# Fitting an antibody to an AlpA family phage regulatory protein

This site poses a problem of mixed chemistry: a binder has to cover leucines and a phenylalanine while accommodating the charged and polar groups scattered among them, on both helices and loops. The target is an AlpA family phage regulatory protein from Burkholderiaceae, possibly a single domain of it, and the binder is an antibody Fv. All structures and outcomes here are computer predictions, not measurements.

Target: MLNAKKLGLEVFLRESQLLGERFVPFTKATLWRKVRDKSFPQPVKLSAGVTAWKLSDVQEWQRAQLAAAGAQ

Starting design: VH: EVQLLESGGGLVQPGGSLRLSCAASGFTSIFSLMSWVRQAPGKGLEWVSAILIIGDRIYYADSVKGRFTISRDNSKNTLYLQMNSLRDEDTAVYYCAKYYLLIPLGDPEDWGQGTLVTVSS VL: DIQMTQSPSSLSASVGDRVTITCQASQDIDTEVNWYQQRPGKAPKLLIFEASKRATGVPSRFSGSGSGTDFTFTISSLQPEDIATYYCQQTDDPPWTFGQGTKLEIK

Structure prediction before any mutation:
């Protein structure tokens, strides 16, 4: 899996990209619960009314969710 | 399910040109890098070129710089490799591969089945 | 460029044997290593990513370990269908280079 931070990628994702492209296995309600309880990365505000997630933060979360060899 | 299908291989003389295509179907993601990897007969895998879909960053192996051009058509989900000034050492099976920055369905990459390019007098 | 030195270049083992293949990176690449199986006439198949994580559907006899510069790929009990060439690849920094491969044969 390529490392977005090492590639210097400064890219952001909206909620519709996270859920619509299935980068997370969550409903909208579950996503925001996990943001609230800090088990998913905190979003940033790019401007008033525009909330997004850093690509590198979402990738780091996915890398942490992928089990080492031995989980199936 | 993602599928990658290479085409455009064939027989060409040294100094000639070919254009390879890789059609992507199924789920596709812009949070990815598309790559060409080649394998000469009886030899190992050699990374050739890649394009990062977001930001359009392009990378080449030194062995192909100035001769090969990678490009893509977003509307057709198709990756291209324009190969010019071909040499005998460019003879190989050319694979298309997609490496993910964000994993949509389990695994961090997908591979095509390859297309053969033969450069011979 | 990051060089991946793979060892051994070929190896012959019996069914049931433990097989070990190594890759050494020319610089620290954390865990940014993939391992591939390639059967004759087929595309490479991803077995292990991020040094130790098995790809979907990969049997548990395949494993990987290591970080930094030294990486190990292991088949815990060799099966007849494991005849293939195996490659490591660094995924840390372009160009994303491969090791030279290890051809595995059954005695």
């Amino acid at each position: 899996m390529l490392n977005a931070k090492k590639l210097g990628l400064e890219v952001f994702l909206r909620e519709s990209q996270l859920l619509g492209e299935r980068f997370v296995p969550f409903t909208k309600a579950t996503l925001w619960r996990k943001v609230r309880d800090k088990s998913f990365p905190q979003p940033v505000k790019l401007s008033a009314g525009v909330t997004a997630w850093k690509l590198s933060d979402v990738q780091e979360w996915q890398r942490a969710q992928l089990a080492a060899a031995g989980a199936q | 399910e993602v599928q990658l299908l290479e085409s455009g291989g064939g027989l060409v003389q040294p100094g000639g040109s070919l254009r390879l295509s890789c059609a992507a179907s199924g789920f596709t993601s812009i949070f990815s890098l598309m790559s060409w990897v080649r394998q000469a007969p009886g030899k190992g895998l050699e990374w050739v070129s890649a394009i990062l879909i977001i930001g359009d960053r392009i990378y080449y192996a030194d062995s192909v710089k100035g001769r090969f051009t990678i490009s893509r058509d977003n509307s057709k989900n198709t990756l291209y490799l324009q190969m010019n000034s071909l040499r005998d050492e460019d003879t190989a099976v050319y694979y298309c591969a997609k490496y993910y920055l964000l994993i949509p369905l389990g695994d961090p990459e997908d591979w095509g089945q390859g297309t053969l390019v033969t450069v011979s007098s | 460029d990051i060089q991946m030195t793979q060892s051994p270049s070929s190896l012959s083992a019996s069914v049931g044997d433990r097989v070990t293949i190594t890759c050494q990176a020319s610089q620290d690449i954390d865990t940014e290593v993939n391992w591939y199986q390639q059967r004759p006439g087929k595309a490479p198949k991803l077995l292990i990513f991020e040094a130790s994580k098995r790809a979907t559907g990969v049997p548990s006899r395949f494993s990987g370990s290591g970080s930094g510069t030294d990486f190990t790929f292991t088949i815990s009990s060799l099966q007849p269908e494991d005849i293939a060439t195996y490659y490591c690849q660094q995924t840390d920094d372009p160009p994303w280079t491969f090791g030279q491969g290890t051809k595995l044969e059954i005695k």

Binder residues carry H: for the heavy chain or L: for the light chain, numbered sequentially along each; unprefixed residues belong to the target. Each mutant is made from, and compared with, the incumbent, the best design so far.

## H:Y59L

Q: What happens when leucine replaces this CDR-H2 tyrosine?

A: The edit is predicted to be deleterious. Both side chains only graze Leu7, so their direct contacts explain little. Elsewhere, H:Phe31 leaves Leu55 and meets Glu21, perhaps a poorer setting for a nonpolar ring.

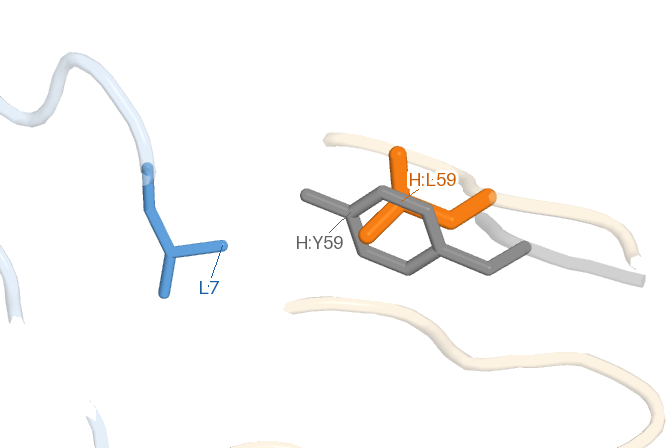
H:Y59L beside Leu7, with the old side chain gray, the new one orange and target residues blue. Dashes in these pictures mark polar contacts in a single prediction; the text counts only contacts that most of the models share.

## H:I103N

Q: How does asparagine fare in place of this CDR-H3 isoleucine?

A: The calculation strongly disfavors it. H:Ile103 packs against Met1 and makes a backbone hydrogen bond to Gln62. A small amide may be a poor substitute beside methionine, but the mutant cannot be placed reliably on the target, so the cause is uncertain.

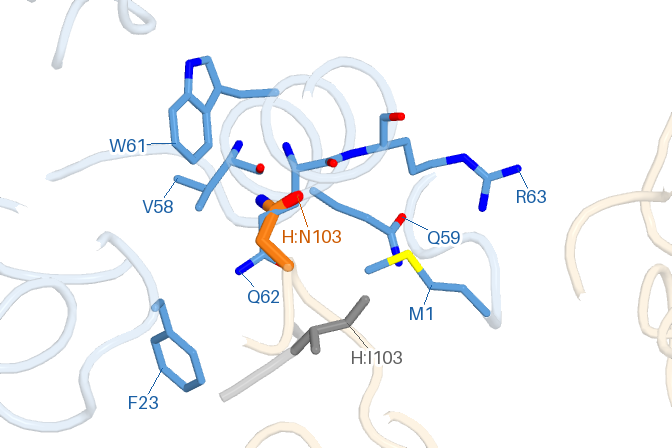
H:I103N, laid onto the earlier design's pose, near Met1, Phe23 and Gln62.

## L:K53I

Q: What follows from exchanging a CDR-L2 lysine for isoleucine?

A: This edit is predicted to be beneficial, and the mutant becomes the incumbent. Lysine lies against Leu66; isoleucine covers both Leu66 and Ala67, and neighboring L:Arg54 gains a hydrogen bond to the Gly70 backbone. An uncharged, branched side chain plausibly suits this nonpolar stretch of helix better.

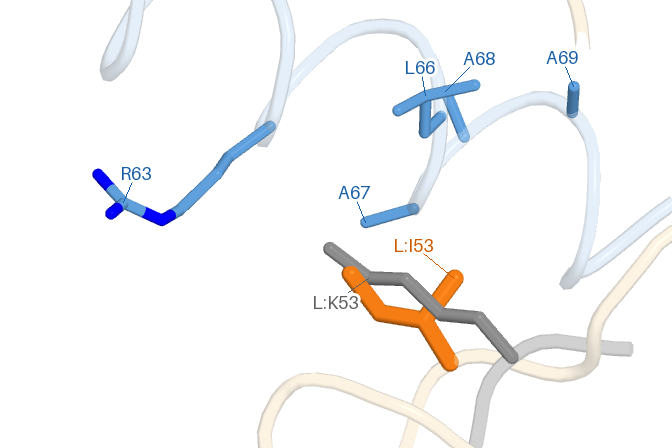
L:K53I with target residues including Leu66 and Ala67.

## H:S29R and H:I103R

Q: What do arginines in CDR-H1 and CDR-H3 do together?

A: The pair is predicted to be neutral, so the incumbent stays. H:Ser29 hydrogen-bonds to Glu21; H:Arg29 bonds to that residue's backbone but brings positive charge near Arg22. H:Arg103 keeps the backbone bond to Gln62, while it and H:Pro108 lose Met1. New backbone bonds, H:Tyr100 to Leu2 and H:Leu105 to Arg22, may offset these costs.

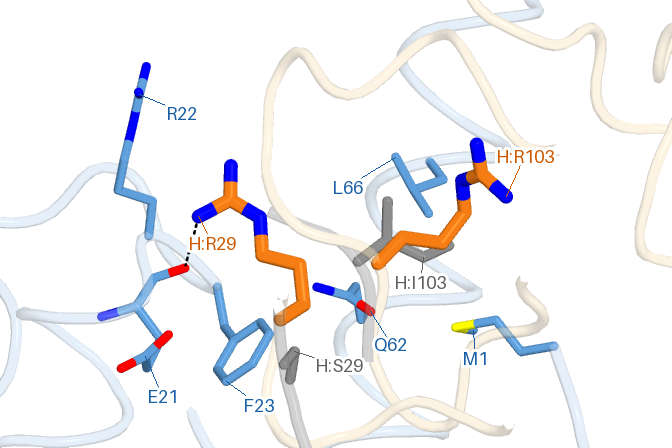
H:S29R and H:I103R with Met1, Glu21, Arg22 and Gln62.

## H:R57Q and H:L101Y

Q: How does glutamine in CDR-H2 combine with tyrosine in CDR-H3?

A: The mutant is disfavored by the calculation. H:Arg57 hydrogen-bonds to the Leu7 backbone, whereas the shorter glutamine hardly reaches Leu7. H:Tyr101 retains leucine's contacts with Leu2, Leu9 and Gln59 and adds Ala4 and Leu7, but H:Ser29 loses its bond to Glu21. The lost hydrogen bonds may outweigh the added packing, though neither edit is tested alone.

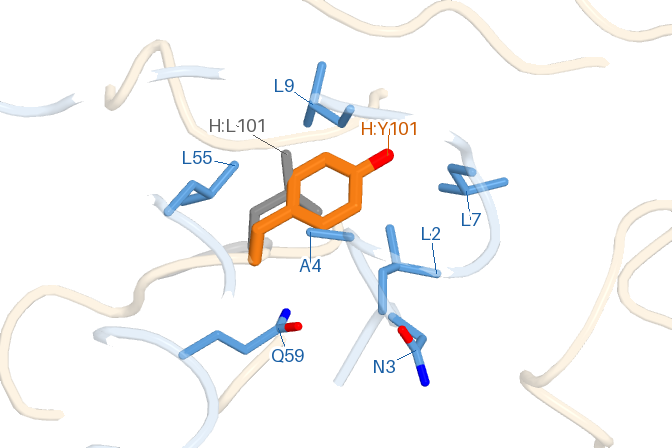
H:L101Y among Leu2, Ala4, Leu7 and Leu9.

## H:F27H and L:W96F

Q: What comes of changing rings in CDR-H1 and CDR-L3?

A: The calculation favors this pair, and both edits enter the incumbent. H:Phe27 only brushes Glu21 and Phe23, while H:His27 settles against Glu21, where a polar ring may be more at home. L:Phe96 keeps tryptophan's contact with Leu2 but gives up Leu7. H:Tyr100 also gains a backbone-to-backbone bond with Leu2. Either edit, or both, could be responsible.

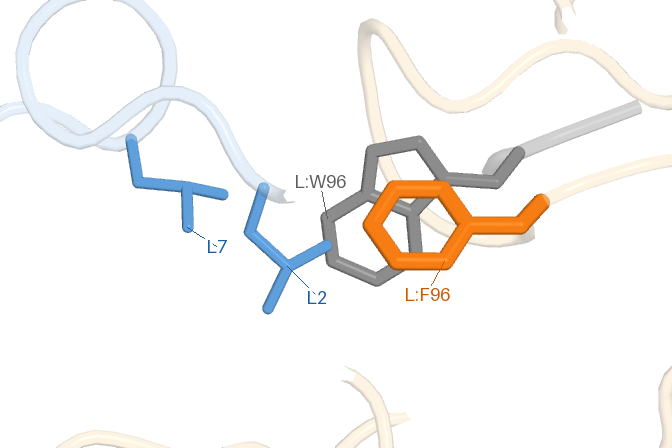
L:W96F beside Leu2 and Leu7.

## H:Y100K

Q: What is the effect of lysine at this CDR-H3 position?

A: It is predicted to be deleterious. Tyrosine and lysine make the same backbone bond with Leu2, so the contacts do not account for the difference. The ring might help support the loop's shape.

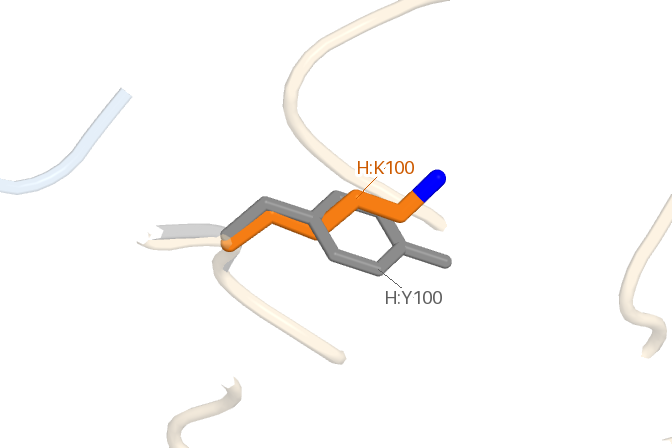
H:Y100K, with no target residue close enough to be drawn.

## H:Y100F and H:L102G

Q: What if CDR-H3 sheds a hydroxyl and a leucine side chain?

A: The prediction is strongly deleterious. H:Leu102 nestles among Leu13, Phe23, Leu55, Val58 and Gln59; glycine merely skims Met1, Phe23 and Gln62. H:Phe100 trades the Leu2 backbone bond for packing against Glu21 and Phe23, while H:Leu101 loses Ala4 and Leu9. Despite some new contacts elsewhere, emptying a hydrophobic pocket and rearranging the loop probably costs too much.

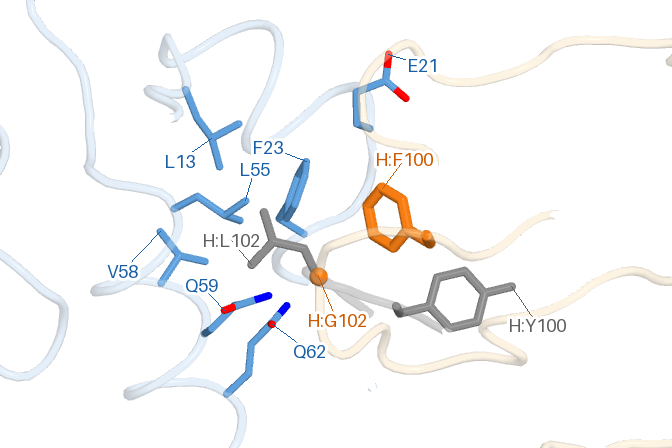
H:L102G and H:Y100F with Leu13, Glu21, Phe23, Leu55 and Val58.

## H:E109V and L:T31Y

Q: How do valine in CDR-H3 and tyrosine in CDR-L1 fare?

A: Together they are predicted to be beneficial, and both are carried forward. L:Thr31 has no lasting contact, but L:Tyr31 reaches Arg63, and aromatic rings often pack well against arginine. Neither H:Glu109 nor H:Val109 steadily touches the target. Tyrosine offers the visible explanation, but an indirect contribution from valine cannot be excluded.

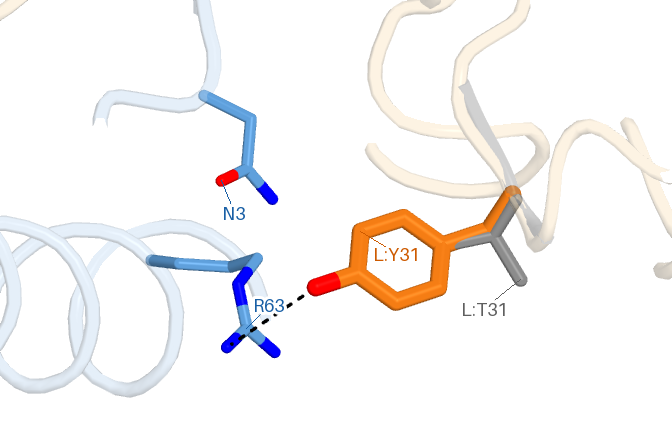
L:T31Y near Asn3 and Arg63.

## H:L102Y and L:R54Y

Q: What do tyrosines in CDR-H3 and CDR-L2 bring?

A: The calculation disfavors them. H:Tyr102 keeps only Phe23 from leucine's pocket, suggesting that the ring does not fit inside. L:Tyr54 loses arginine's bond to the Gly70 backbone, and L:Ile53 slips off Ala67. Both regions lose contacts, so the cost cannot be assigned to one edit.

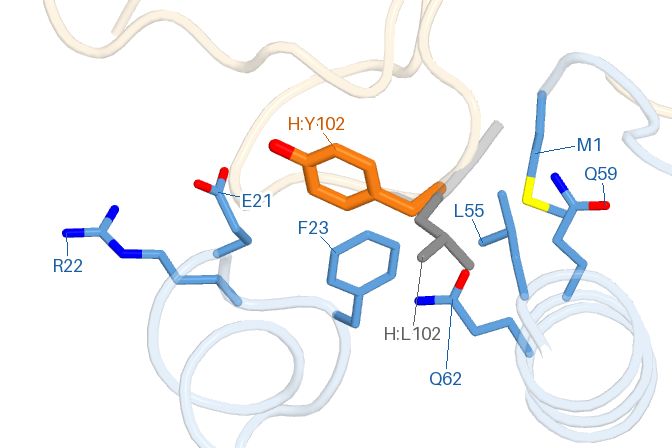
H:L102Y with target residues including Phe23, Leu55 and Gln62.

## H:Y59D and H:I103L

Q: What results from aspartate in CDR-H2 and leucine in CDR-H3?

A: This combination is predicted to be deleterious. H:Asp59 gives up tyrosine's faint contact with Leu7, and nearby H:Arg57 loses its bond to the Leu7 backbone. H:Leu103 preserves the Gln62 backbone bond and adds packing against Met1 and Leu66. Since H:Y59L alone is also disfavored, removing the tyrosine is a plausible contributor.

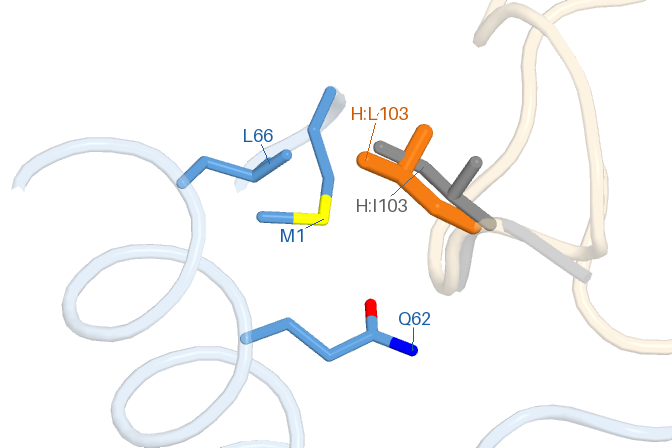
H:I103L near Met1, Gln62 and Leu66.

## H:L33F and H:I103F

Q: What happens with phenylalanines in both CDR-H1 and CDR-H3?

A: The mutant is strongly disfavored. H:Phe33 adds Leu7 to leucine's contact with Leu2, and H:Phe103 adds Met1 and Leu66 while still bonding to Gln62. However, H:Phe31 leaves Leu55, and the hydrogen bonds from L:Glu32 to Asn3 and L:Arg54 to Gly70 disappear. The extra bulk may shift the target out of position.

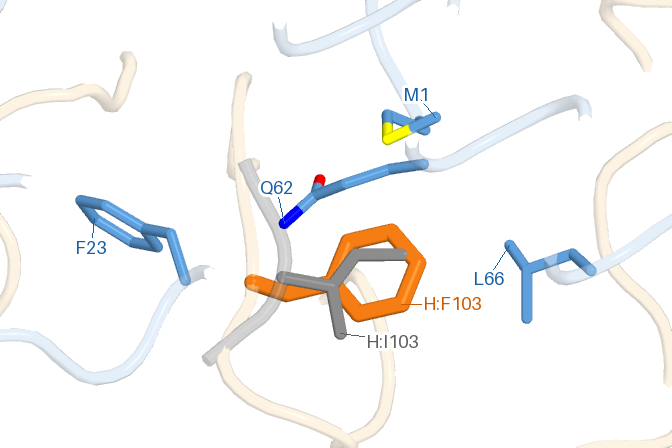
H:I103F with Met1, Phe23, Gln62 and Leu66.

## H:F31L and H:L101F

Q: What if a CDR-H1 phenylalanine and a CDR-H3 leucine swap identities?

A: The swap is predicted to be deleterious. H:Leu31 holds Leu13, Phe23 and Leu55 but loses Gln17. H:Phe101 spreads beyond leucine's contacts to pack against Asn3, Leu7, Leu55 and Gln59. Meanwhile H:Leu102 loses Leu13, and the bonds from H:Ser29 to Glu21 and L:Arg54 to Gly70 break. Broader packing at one position may come at the expense of fit elsewhere.

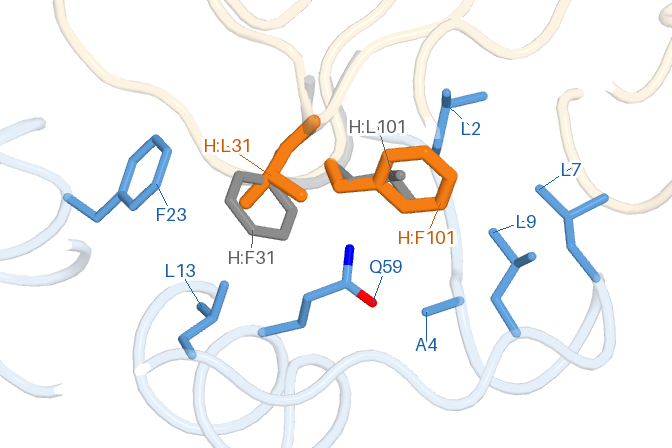
H:L101F and H:F31L among Leu2, Leu7, Leu9, Leu13 and Phe23.

## H:F31Y

Q: What does adding a hydroxyl to this CDR-H1 ring do?

A: The edit is disfavored by the calculation. Phenylalanine packs against Leu13, Gln17, Phe23 and Leu55. Tyrosine keeps Leu13 and Phe23 and hydrogen-bonds to Gln17, but loses Leu55. The new bond apparently does not repay the loss of nonpolar packing.

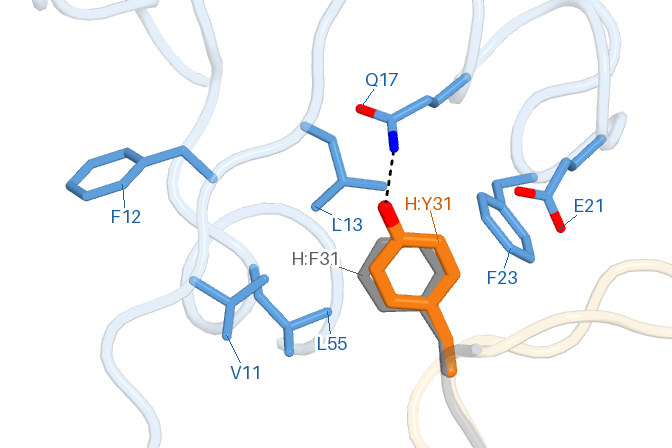
H:F31Y with Leu13, Gln17, Phe23 and Leu55.

## H:S29I

Q: How does isoleucine fare in place of this CDR-H1 serine?

A: It is predicted to be strongly deleterious. Serine hydrogen-bonds to Glu21, whereas isoleucine has no polar side-chain group and finds no steady contact. Farther away, L:Arg54 loses its Gly70 bond and L:Asp92 its packing against Lys6. A hydrogen-bond donor seems important here, consistent with arginine's bond to Glu21 in the neutral double mutant.

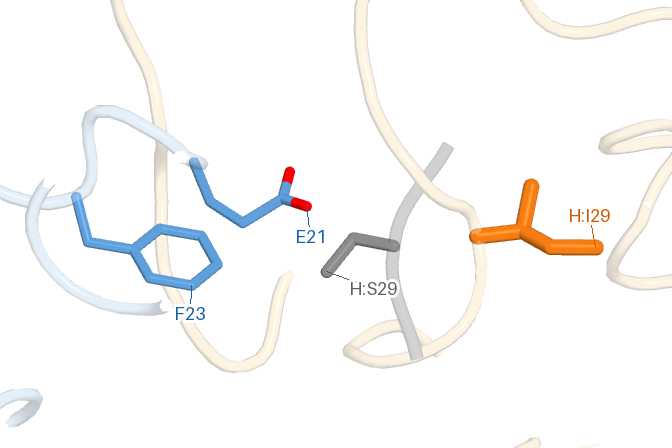
H:S29I near Glu21 and Phe23.

## H:I30V

Q: What is the effect of trimming this CDR-H1 isoleucine to valine?

A: The prediction is neutral, and the incumbent is retained. Isoleucine only grazes Gln17 and valine makes no lasting contact, so there is probably little to lose.

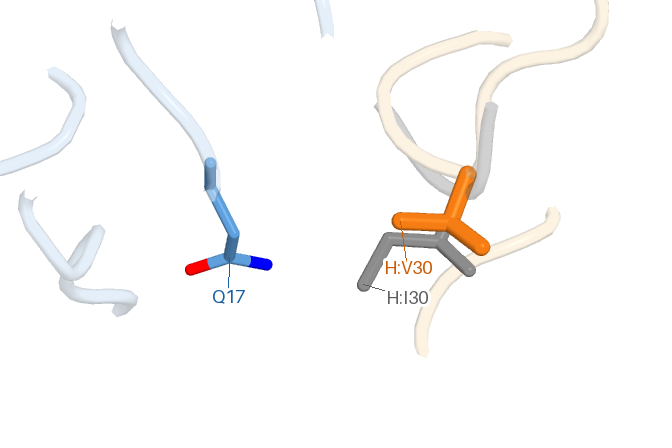
H:I30V beside Gln17.

## H:Y100W and H:L102F

Q: What comes of enlarging two CDR-H3 side chains?

A: The calculation strongly disfavors the pair. H:Trp100 keeps the Leu2 backbone bond, but H:Phe102 lies against Glu21 and Phe23, abandoning the rest of leucine's pocket. H:Phe31 loses Leu55, H:Leu101 loses Ala4 and L:Ile53 loses Ala67. As with tyrosine, the ring appears to fit the pocket poorly, although tryptophan may share the blame.

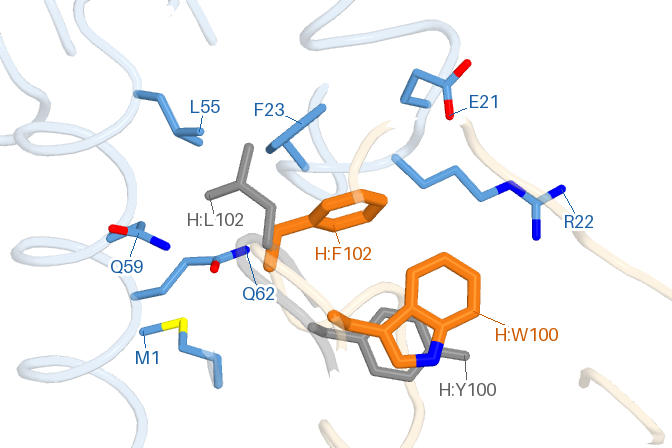
H:L102F and H:Y100W with Glu21, Phe23 and Leu55.

## The final design

The best design carries H:F27H, H:E109V, L:T31Y, L:K53I and L:W96F. The calculation strongly favors it over the start and models its interface with confidence.

Final design: VH: EVQLLESGGGLVQPGGSLRLSCAASGHTSIFSLMSWVRQAPGKGLEWVSAILIIGDRIYYADSVKGRFTISRDNSKNTLYLQMNSLRDEDTAVYYCAKYYLLIPLGDPVDWGQGTLVTVSS VL: DIQMTQSPSSLSASVGDRVTITCQASQDIDYEVNWYQQRPGKAPKLLIFEASIRATGVPSRFSGSGSGTDFTFTISSLQPEDIATYYCQQTDDPPFTFGQGTKLEIK

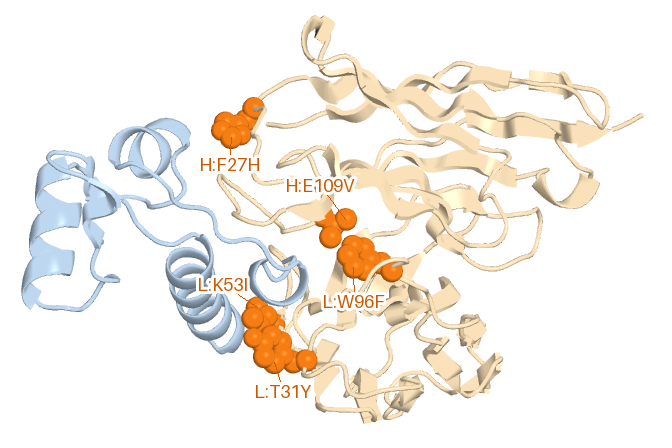
The final complex, target pale blue and binder pale orange, with side chains that differ from the start as orange spheres.

## What this target wants

The predictions favor a closely fitted hydrophobic center. H:Leu102 fills the pocket lined by Leu13, Phe23, Leu55 and Val58, H:Phe31 packs alongside it, and H:Leu101 covers Leu2, Ala4 and Leu9. Every mutant replacing one of these is disfavored, although the leucines are only changed together with other edits.

Around that center, the favored design pairs polar groups: H:Ser29 with Glu21, H:Arg57 and L:Arg54 with the target backbone, and CDR-H3's backbone with Leu2, Gln59 and Gln62. L:Asp30 and L:Asp92 form salt bridges with Lys6, as L:Glu50 does with Arg63, though these acids are never varied. The calculation favors nonpolar L:Ile53 against Leu66 and Ala67 and, as parts of paired edits, H:His27 by Glu21, L:Phe96 by Leu2 and L:Tyr31 by Arg63.

The predictions argue for keeping H:Tyr59 and H:Tyr100 despite their sparse contacts, and for avoiding isoleucine at H:29, tyrosine at H:31, asparagine at H:103, and glycine or aromatic rings at H:102. Added bulk deserves caution wherever its new contacts come at the cost of existing hydrogen bonds or central packing.